Biochemist: The target is a PLAT domain-containing protein, and the site is mostly a strand surface where greasy side chains lie among polar ones. How does a small helical binder cover the first kind without stranding the second?

Target: MALHELTLDKLQHFTLLATTTITATGDQAAVDLAGYEGDVQIILSGTAAGAGADLTFRIEESDASGGTYTAATGGGFTVLGNAAYKEVITLNSNDLKRYIRLSCTAETGTASSSVTCFGFGLKKYG

Starting binder: DEREEILRALMKIPGFKEIIKQLKAGDNGITPADIFAAIKNVLSQLGLDDLDEEAFKEFIKELMSQ

A model of the two together, with the target as the first chain:
């Protein structure tokens, strides 16, 4: 039996935002990280927001899916401005609360970007 | 061939093809190298450090060309 096949059953992905046009601040649906261990890697990508326009995103966390969310440490993305954007960040699931979400916390300049956000991680038990 | 085994196992990840299609449809300038960078740390935690980046990039290019 190949060790790689058993190991890869632990590899999971999650979607924080399916490709969507973002033009304003707002919070996306929560993702349940129960059972994850170790680092998760999250990629945020988007088209240029427009001349003189900016969008600011961050990962937020909470102990409850419908609860109060706060910024996850290390979960801030650089400003998405007037250029095609991509950034990968790494967070440790052991340092995160159970639920995370993508949040757009600032918009300026009539921004419009086609944004996608997803991540990869390992499940503790596969 | 360990490379082929790893690539076949990546095909078993639920929704991986959908993520690749969403990135292509978004026209966000994401390259196969960027996807490799986004998964490499997780693969390393699994002990899969010998995955050929060039083979991975070719695999992703093929998925993105559908």
């Amino acid at each position: 039996m190949a060790l790689h096949e058993l190991t890869l059953d632990k590899l999971q992905h999650f979607t924080l935002l399916a490709t969507t046009t973002i033009t304003a601040t707002g919070d996306q649906a929560a993702v349940d990280l129960a059972g994850y261990e170790g680092d998760v890697q999250i990629i945020l990508s988007g088209t240029a927001a427009g001349a003189g326009a900016d969008l600011t995103f961050r990962i937020e966390e909470s102990d409850a899916s419908g609860g109060t969310y706060t910024a996850a440490t290390g979960g801030g993305f650089t400003v998405l401005g007037n250029a095609a954007y991509k950034e990968v960040i790494t967070l440790n699931s052991n340092d995160l609360k159970r639920y995370i979400r993508l949040s757009c916390t600032a918009e300026t300049g009539t921004a419009s970007s086609s944004v996608t956000c997803f991540g990869f991680g390992l499940k503790k038990y596969g | 061939d360990e490379r082929e085994e790893i690539l076949r196992a990546l095909m078993k990840i639920p929704g991986f093809k959908e993520i690749i299609k969403q990135l292509k449809a978004g026209d966000n300038g994401i390259t196969p190298a960027d996807i490799f960078a986004a998964i490499k740390n997780v693969l390393s935690q699994l002990g899969l450090d010998d995955l050929d980046e060039e083979a991975f990039k070719e695999f992703i290019k093929e998925l993105m060309s559908q």

Structural biologist: Its three helices lie across the target's L8, L11, I43, F118, F120 and L122, with polar contacts to Q41 and K86. All structures and outcomes here are computed, and none has been tested by experiment.

Biochemist: What does L23M do in the binder's second helix?

Structural biologist: Predicted affinity is higher, and this becomes the running best. L23 rests against the target's F118, whereas M23 has no lasting contact. The binder's K40 and Q45 gain contacts with the target's Q41 and G38, so the benefit may be indirect.

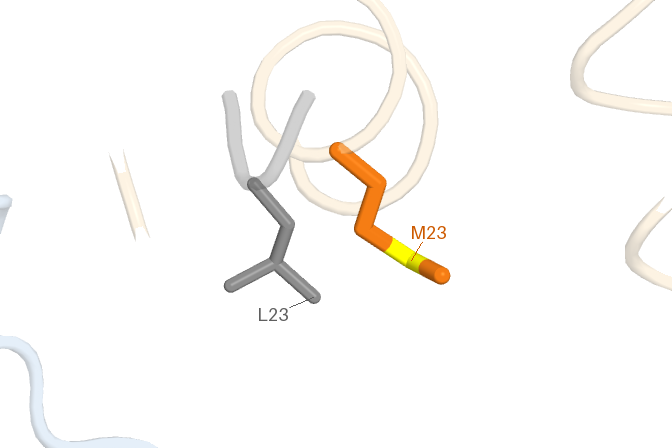
L23M, with the old side chain gray and the new one orange; target residues, blue in close-ups, are too distant to appear here. Throughout, dashed lines are the polar contacts of just the one model drawn; the text goes by what most predictions agree on, which may be fewer bonds.

Biochemist: And P14N in the second helix, with A38G in the third?

Structural biologist: The pair is expected to hurt. Position 14 is peripheral either way, but A38 sits against the target's I43 and F120, and glycine only grazes that area. Losing the methyl group may loosen both packing and helix, though the substitutions aren't separated.

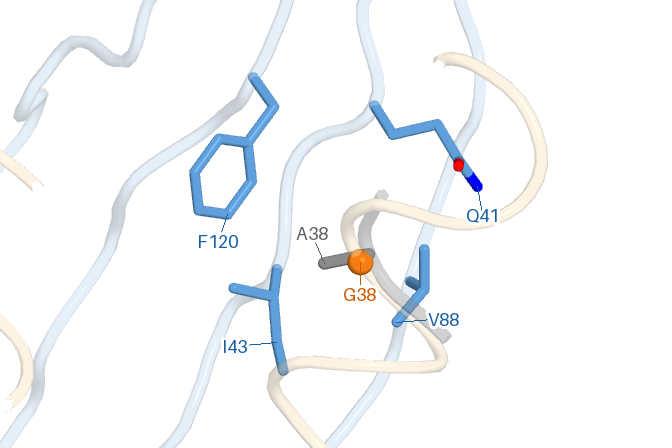
A38G beside the target's Q41, I43, V88 and F120.

Biochemist: How about E5P in the first helix and I35L in the third?

Structural biologist: Computed binding goes up, and both are kept. Proline gives up only a faint contact with the target's E5. I35 meets the target's F118, while L35 also reaches F120. Leucine may suit those aromatic rings better, but either substitution could be responsible.

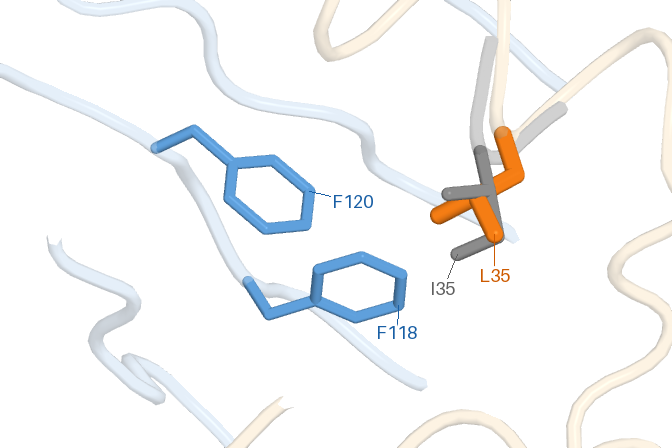
I35L with the target's F118 and F120.

Biochemist: What happens with G15P, A38G and Q45F together?

Structural biologist: This variant is much less likely to bind, by the model. P15 gains contacts with the target's Q12 and H13, but G38 loosens the contact with I43. F45 still leans on the target's L122, yet cannot make glutamine's hydrogen bond to the D39 backbone. The losses may add up.

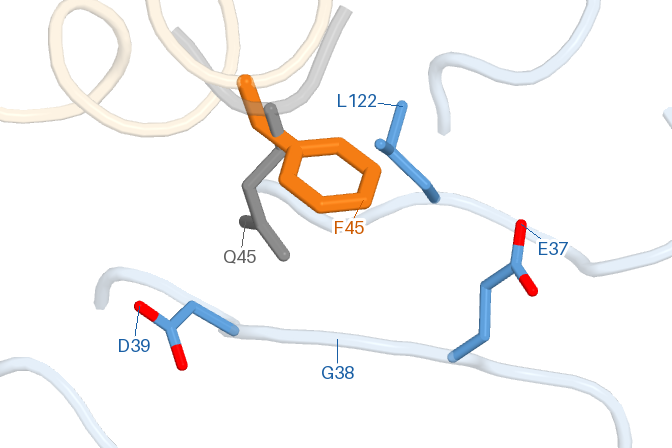
Q45F near the target's E37, G38, D39 and L122.

Biochemist: Take G15A in the second helix, G26A in the following loop and V42I in the third helix.

Structural biologist: They are predicted to be advantageous, giving a new running best. Where the glycines offered little, A15 meets the target's L11 and Q12, and A26 meets T116. I42 keeps valine's contacts with Q41, F120 and L122, but not L11 or G121. The added methyl groups plausibly fill small gaps, though the credit belongs to the set.

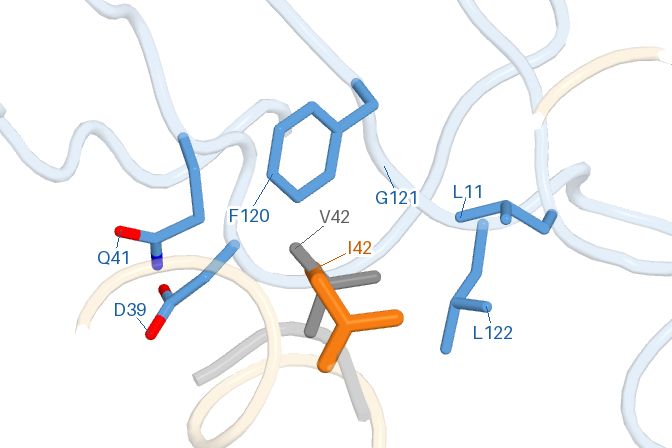
V42I among the target's L11, D39, Q41, F120, G121 and L122.

Biochemist: What about A26T with A38M?

Structural biologist: Predicted affinity is far lower. Position 26 trades the target's T116 for a hydrogen bond to T19. M38 extends beyond alanine's partners, Q41 and F120, to I42, I43 and V88, while the binder's I13 and A15 lose the target's L11. I suspect methionine props the surfaces apart.

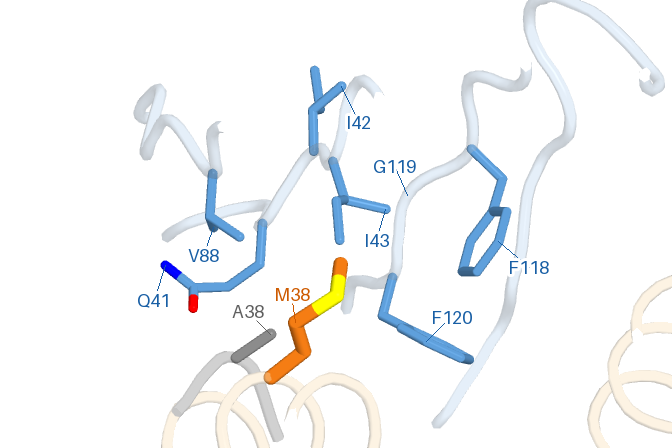
A38M among the target's Q41, I42, I43, V88, F118, G119 and F120.

Biochemist: And K12R, E18Q and I39L, one in each helix?

Structural biologist: Computed binding hardly moves, so the running best stands. R12 preserves lysine's salt bridge to the target's E5, and Q18 lies against H13 as glutamate does. L39 keeps the target's F120 but loses L11. Each replacement retains much of the original chemistry.

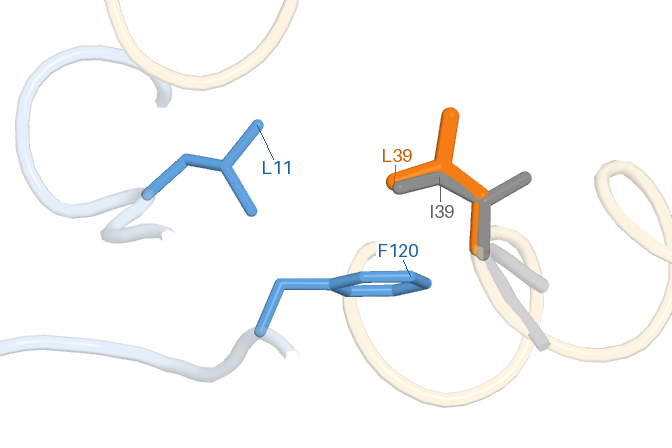
I39L beside the target's L11 and F120.

Biochemist: How does Q22H fare in the second helix?

Structural biologist: It is predicted to be tolerated, but isn't adopted. Like glutamine, histidine hydrogen-bonds to the target's T15 and touches F118, although it loses H13. Both can apparently bridge a hydroxyl group and an aromatic neighbour.

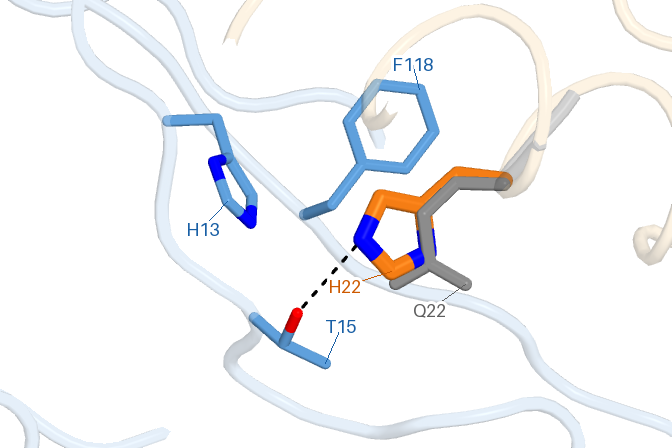
Q22H with the target's H13, T15 and F118.

Biochemist: What does I39L do alone?

Structural biologist: Predicted affinity is about the same, and I39 stays. Leucine only brushes the target's L11 and F120, where isoleucine sits firmly. The binder's N41 loses hydrogen bonds to the target's D39 and Q41, but its A38 gains a backbone bond to Q41, which may compensate.

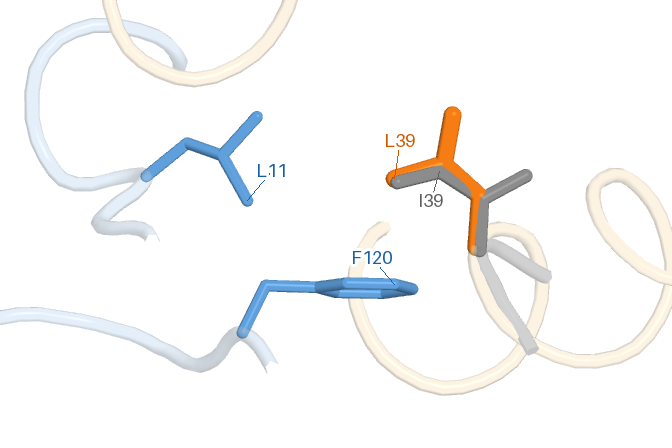
I39L alone, near the target's L11 and F120.

Biochemist: And A38S?

Structural biologist: Computed binding goes down sharply. Serine shifts from the target's Q41 and F120 to I43, and the binder's first helix loses contacts with the target's H4 and E5. This substitution stands alone, so position 38 is sensitive in itself. Burying a hydroxyl group among greasy side chains probably costs more than it returns.

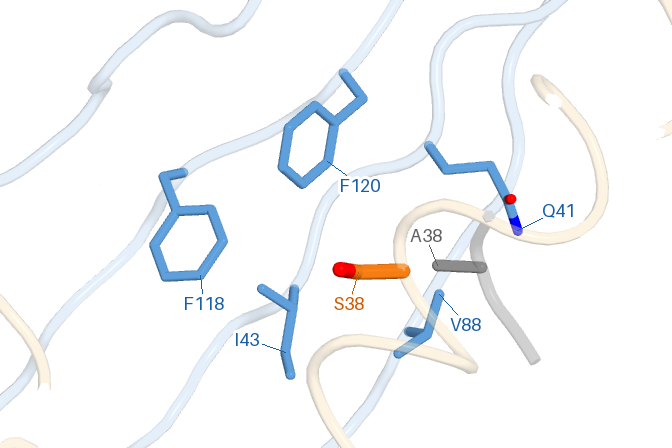
A38S among the target's Q41, I43, V88, F118 and F120.

Biochemist: Suppose the second helix carries E18Q and Q22N.

Structural biologist: That is predicted to be severely damaging. Neither new residue holds a steady contact, so their links to the target's H13, T15 and F118 disappear. E18Q is tolerated in the earlier combination, which points toward Q22N: asparagine may be too short to reach T15.

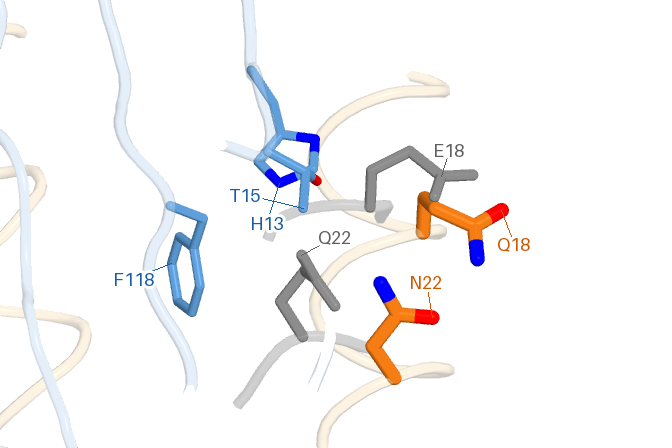
Q22N and E18Q with the target's H13, T15 and F118.

Biochemist: What about A25L at the end of that helix, with I30N in the loop?

Structural biologist: The variant is less likely to bind, by the model. L25 keeps alanine's backbone bond to the target's T19. I30 covers the target's I43, S45 and F118, whereas N30 only hydrogen-bonds to S45. Uncovering that hydrophobic patch is a plausible cost, though the binder's Q22 and N28 also lose hydrogen bonds.

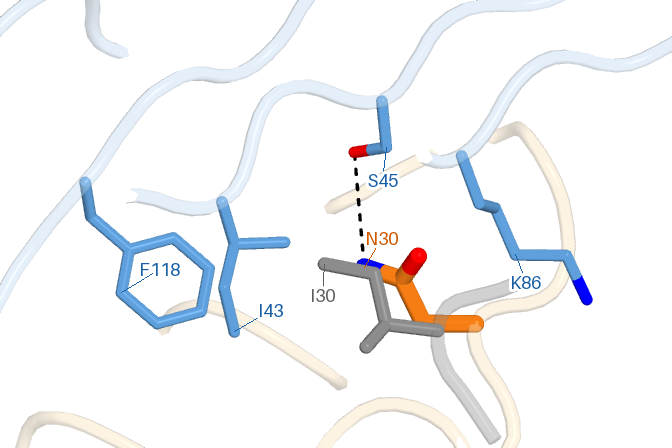
I30N near the target's I43, S45, K86 and F118.

Biochemist: And E2N and I6L in the first helix, together with I39L?

Structural biologist: They are expected to make little difference, and none is kept. N2 drops a marginal contact with the target's H4, while L6 keeps H4 and adds L8. L39 again holds F120 without L11, and the same exchange of hydrogen bonds appears nearby.

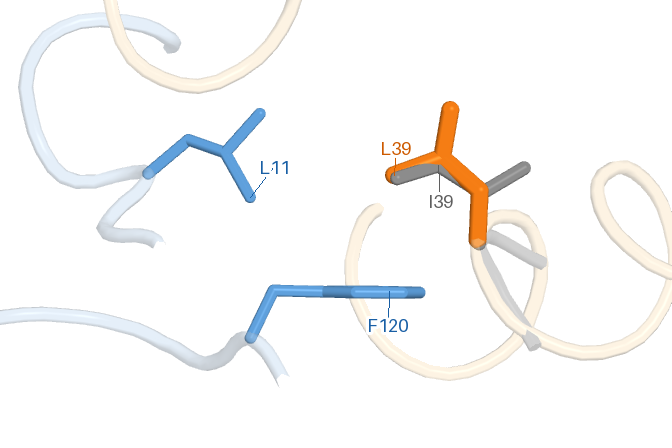
I39L in this combination, beside the target's L11 and F120.

Biochemist: How do D34N and A38V behave in the third helix?

Structural biologist: They are expected to hurt badly. Neutral N34 loses aspartate's salt bridge to the target's K86. V38 adds I43 and V88 to alanine's contacts, but its branched side chain may crowd the site and suits a helix poorly. Either could explain the drop.

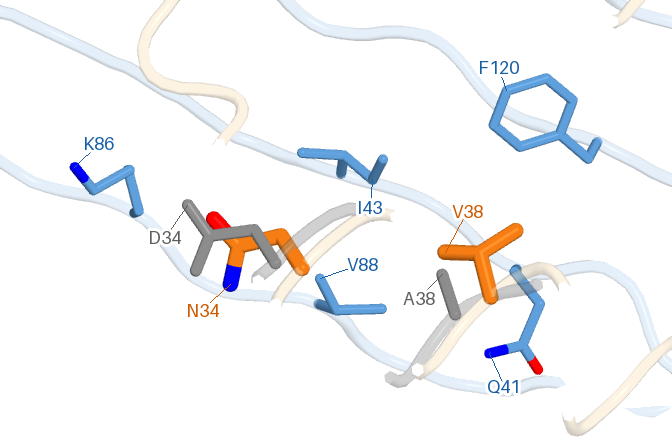
A38V and D34N with the target's Q41, I43, K86, V88 and F120.

Biochemist: What about N28G in the loop with A38P?

Structural biologist: Predicted affinity is higher, so both join the running best. G28 gives up asparagine's hydrogen bonds to the target's S45, G46 and Y85, but the binder's G29 gains a backbone bond to S45. P38 keeps the target's Q41 and F120 and adds V88. Glycine may let the loop settle, and proline's compact, nonpolar ring may fit where other replacements don't, although prolines usually strain helices. Neither is seen alone.

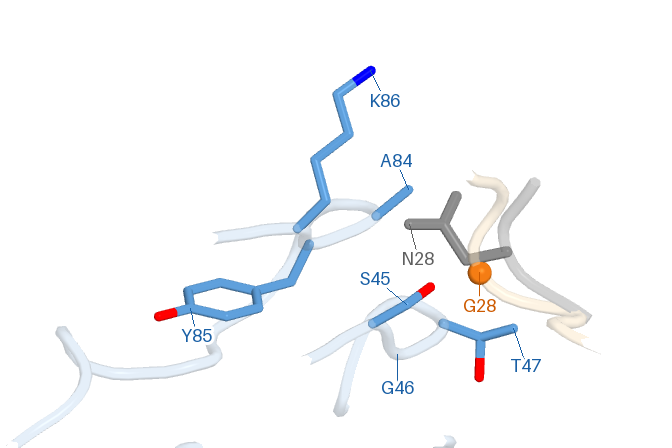
N28G beside the target's S45, G46, T47, A84, Y85 and K86.

Biochemist: And L35V?

Structural biologist: Computed binding is essentially unchanged, and L35 stays. The shorter valine leaves the target's F120 and only skims I43. The binder's I19 gains the target's F118, perhaps offsetting that, so the contact between position 35 and F120 seems dispensable here.

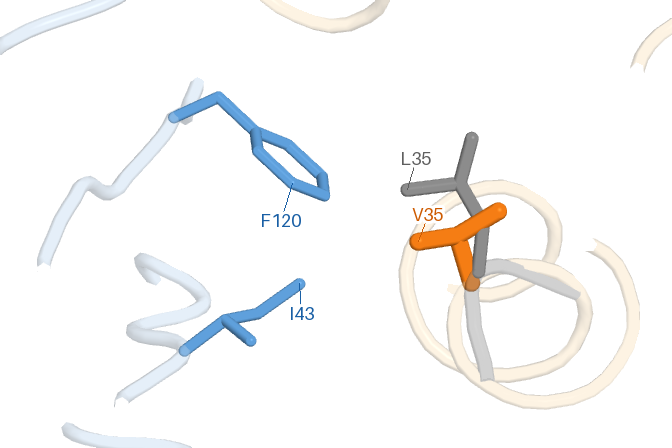
L35V near the target's I43 and F120.

Biochemist: What does L46I do at the end of the third helix?

Structural biologist: The variant is about as likely to bind, by the model, and isn't carried forward. Both isomers nestle against the target's T7, L8 and L122, suggesting that this patch accepts either shape.

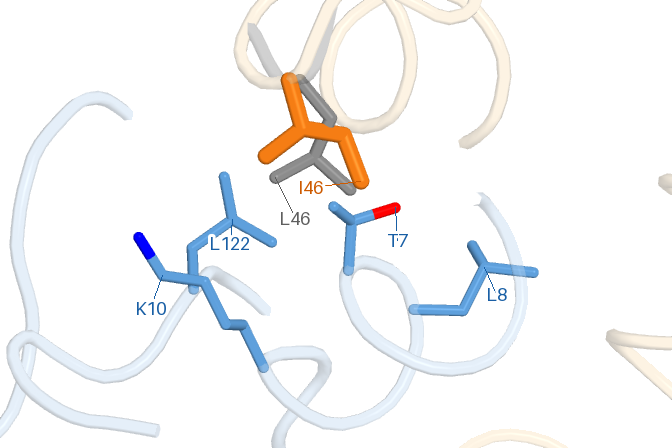
L46I with the target's T7, L8, K10 and L122.

Biochemist: Which design comes out best overall?

Structural biologist: The one carrying E5P, G15A, L23M, G26A, N28G, I35L, A38P and V42I. It is far more likely to bind than the start, by the model, and its interface is predicted with confidence.

Final binder: DEREPILRALMKIPAFKEIIKQMKAADGGITPADLFAPIKNILSQLGLDDLDEEAFKEFIKELMSQ

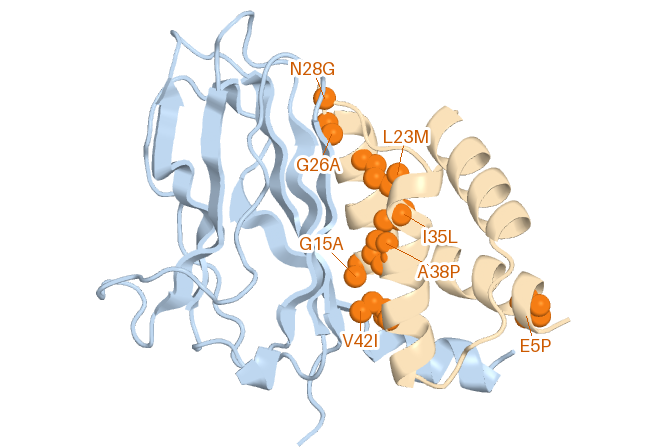
The final complex, with the target pale blue, the binder pale orange and side chains that differ from the start as orange spheres.

Biochemist: So what does this target want from a binder?

Structural biologist: The predictions favor a closely fitted hydrophobic centre. The binder's I19, L35, P38, I39 and I42 gather around the target's F120, I30 covers I43 and F118, and I13 and L46 tend the patch around L8. Positions 35, 39 and 46 accept similar aliphatic residues, and alanines at 15 and 26 fit at the margins.

Around that centre, they favor polar groups with the right reach and charge: glutamine or histidine at 22 for the target's T15, glutamine at 45 for the D39 backbone, aspartate at 34 for K86, and lysine or arginine at 12 for E5.

Position 38 appears the most selective, favoring alanine, or proline alongside G28. Avoid serine there. Glycine, valine and methionine at 38 also look unfavorable, as do asparagine at 22, 30 or 34 and phenylalanine at 45, although those all appear only in combinations. Touching more of the target does not by itself raise predicted affinity.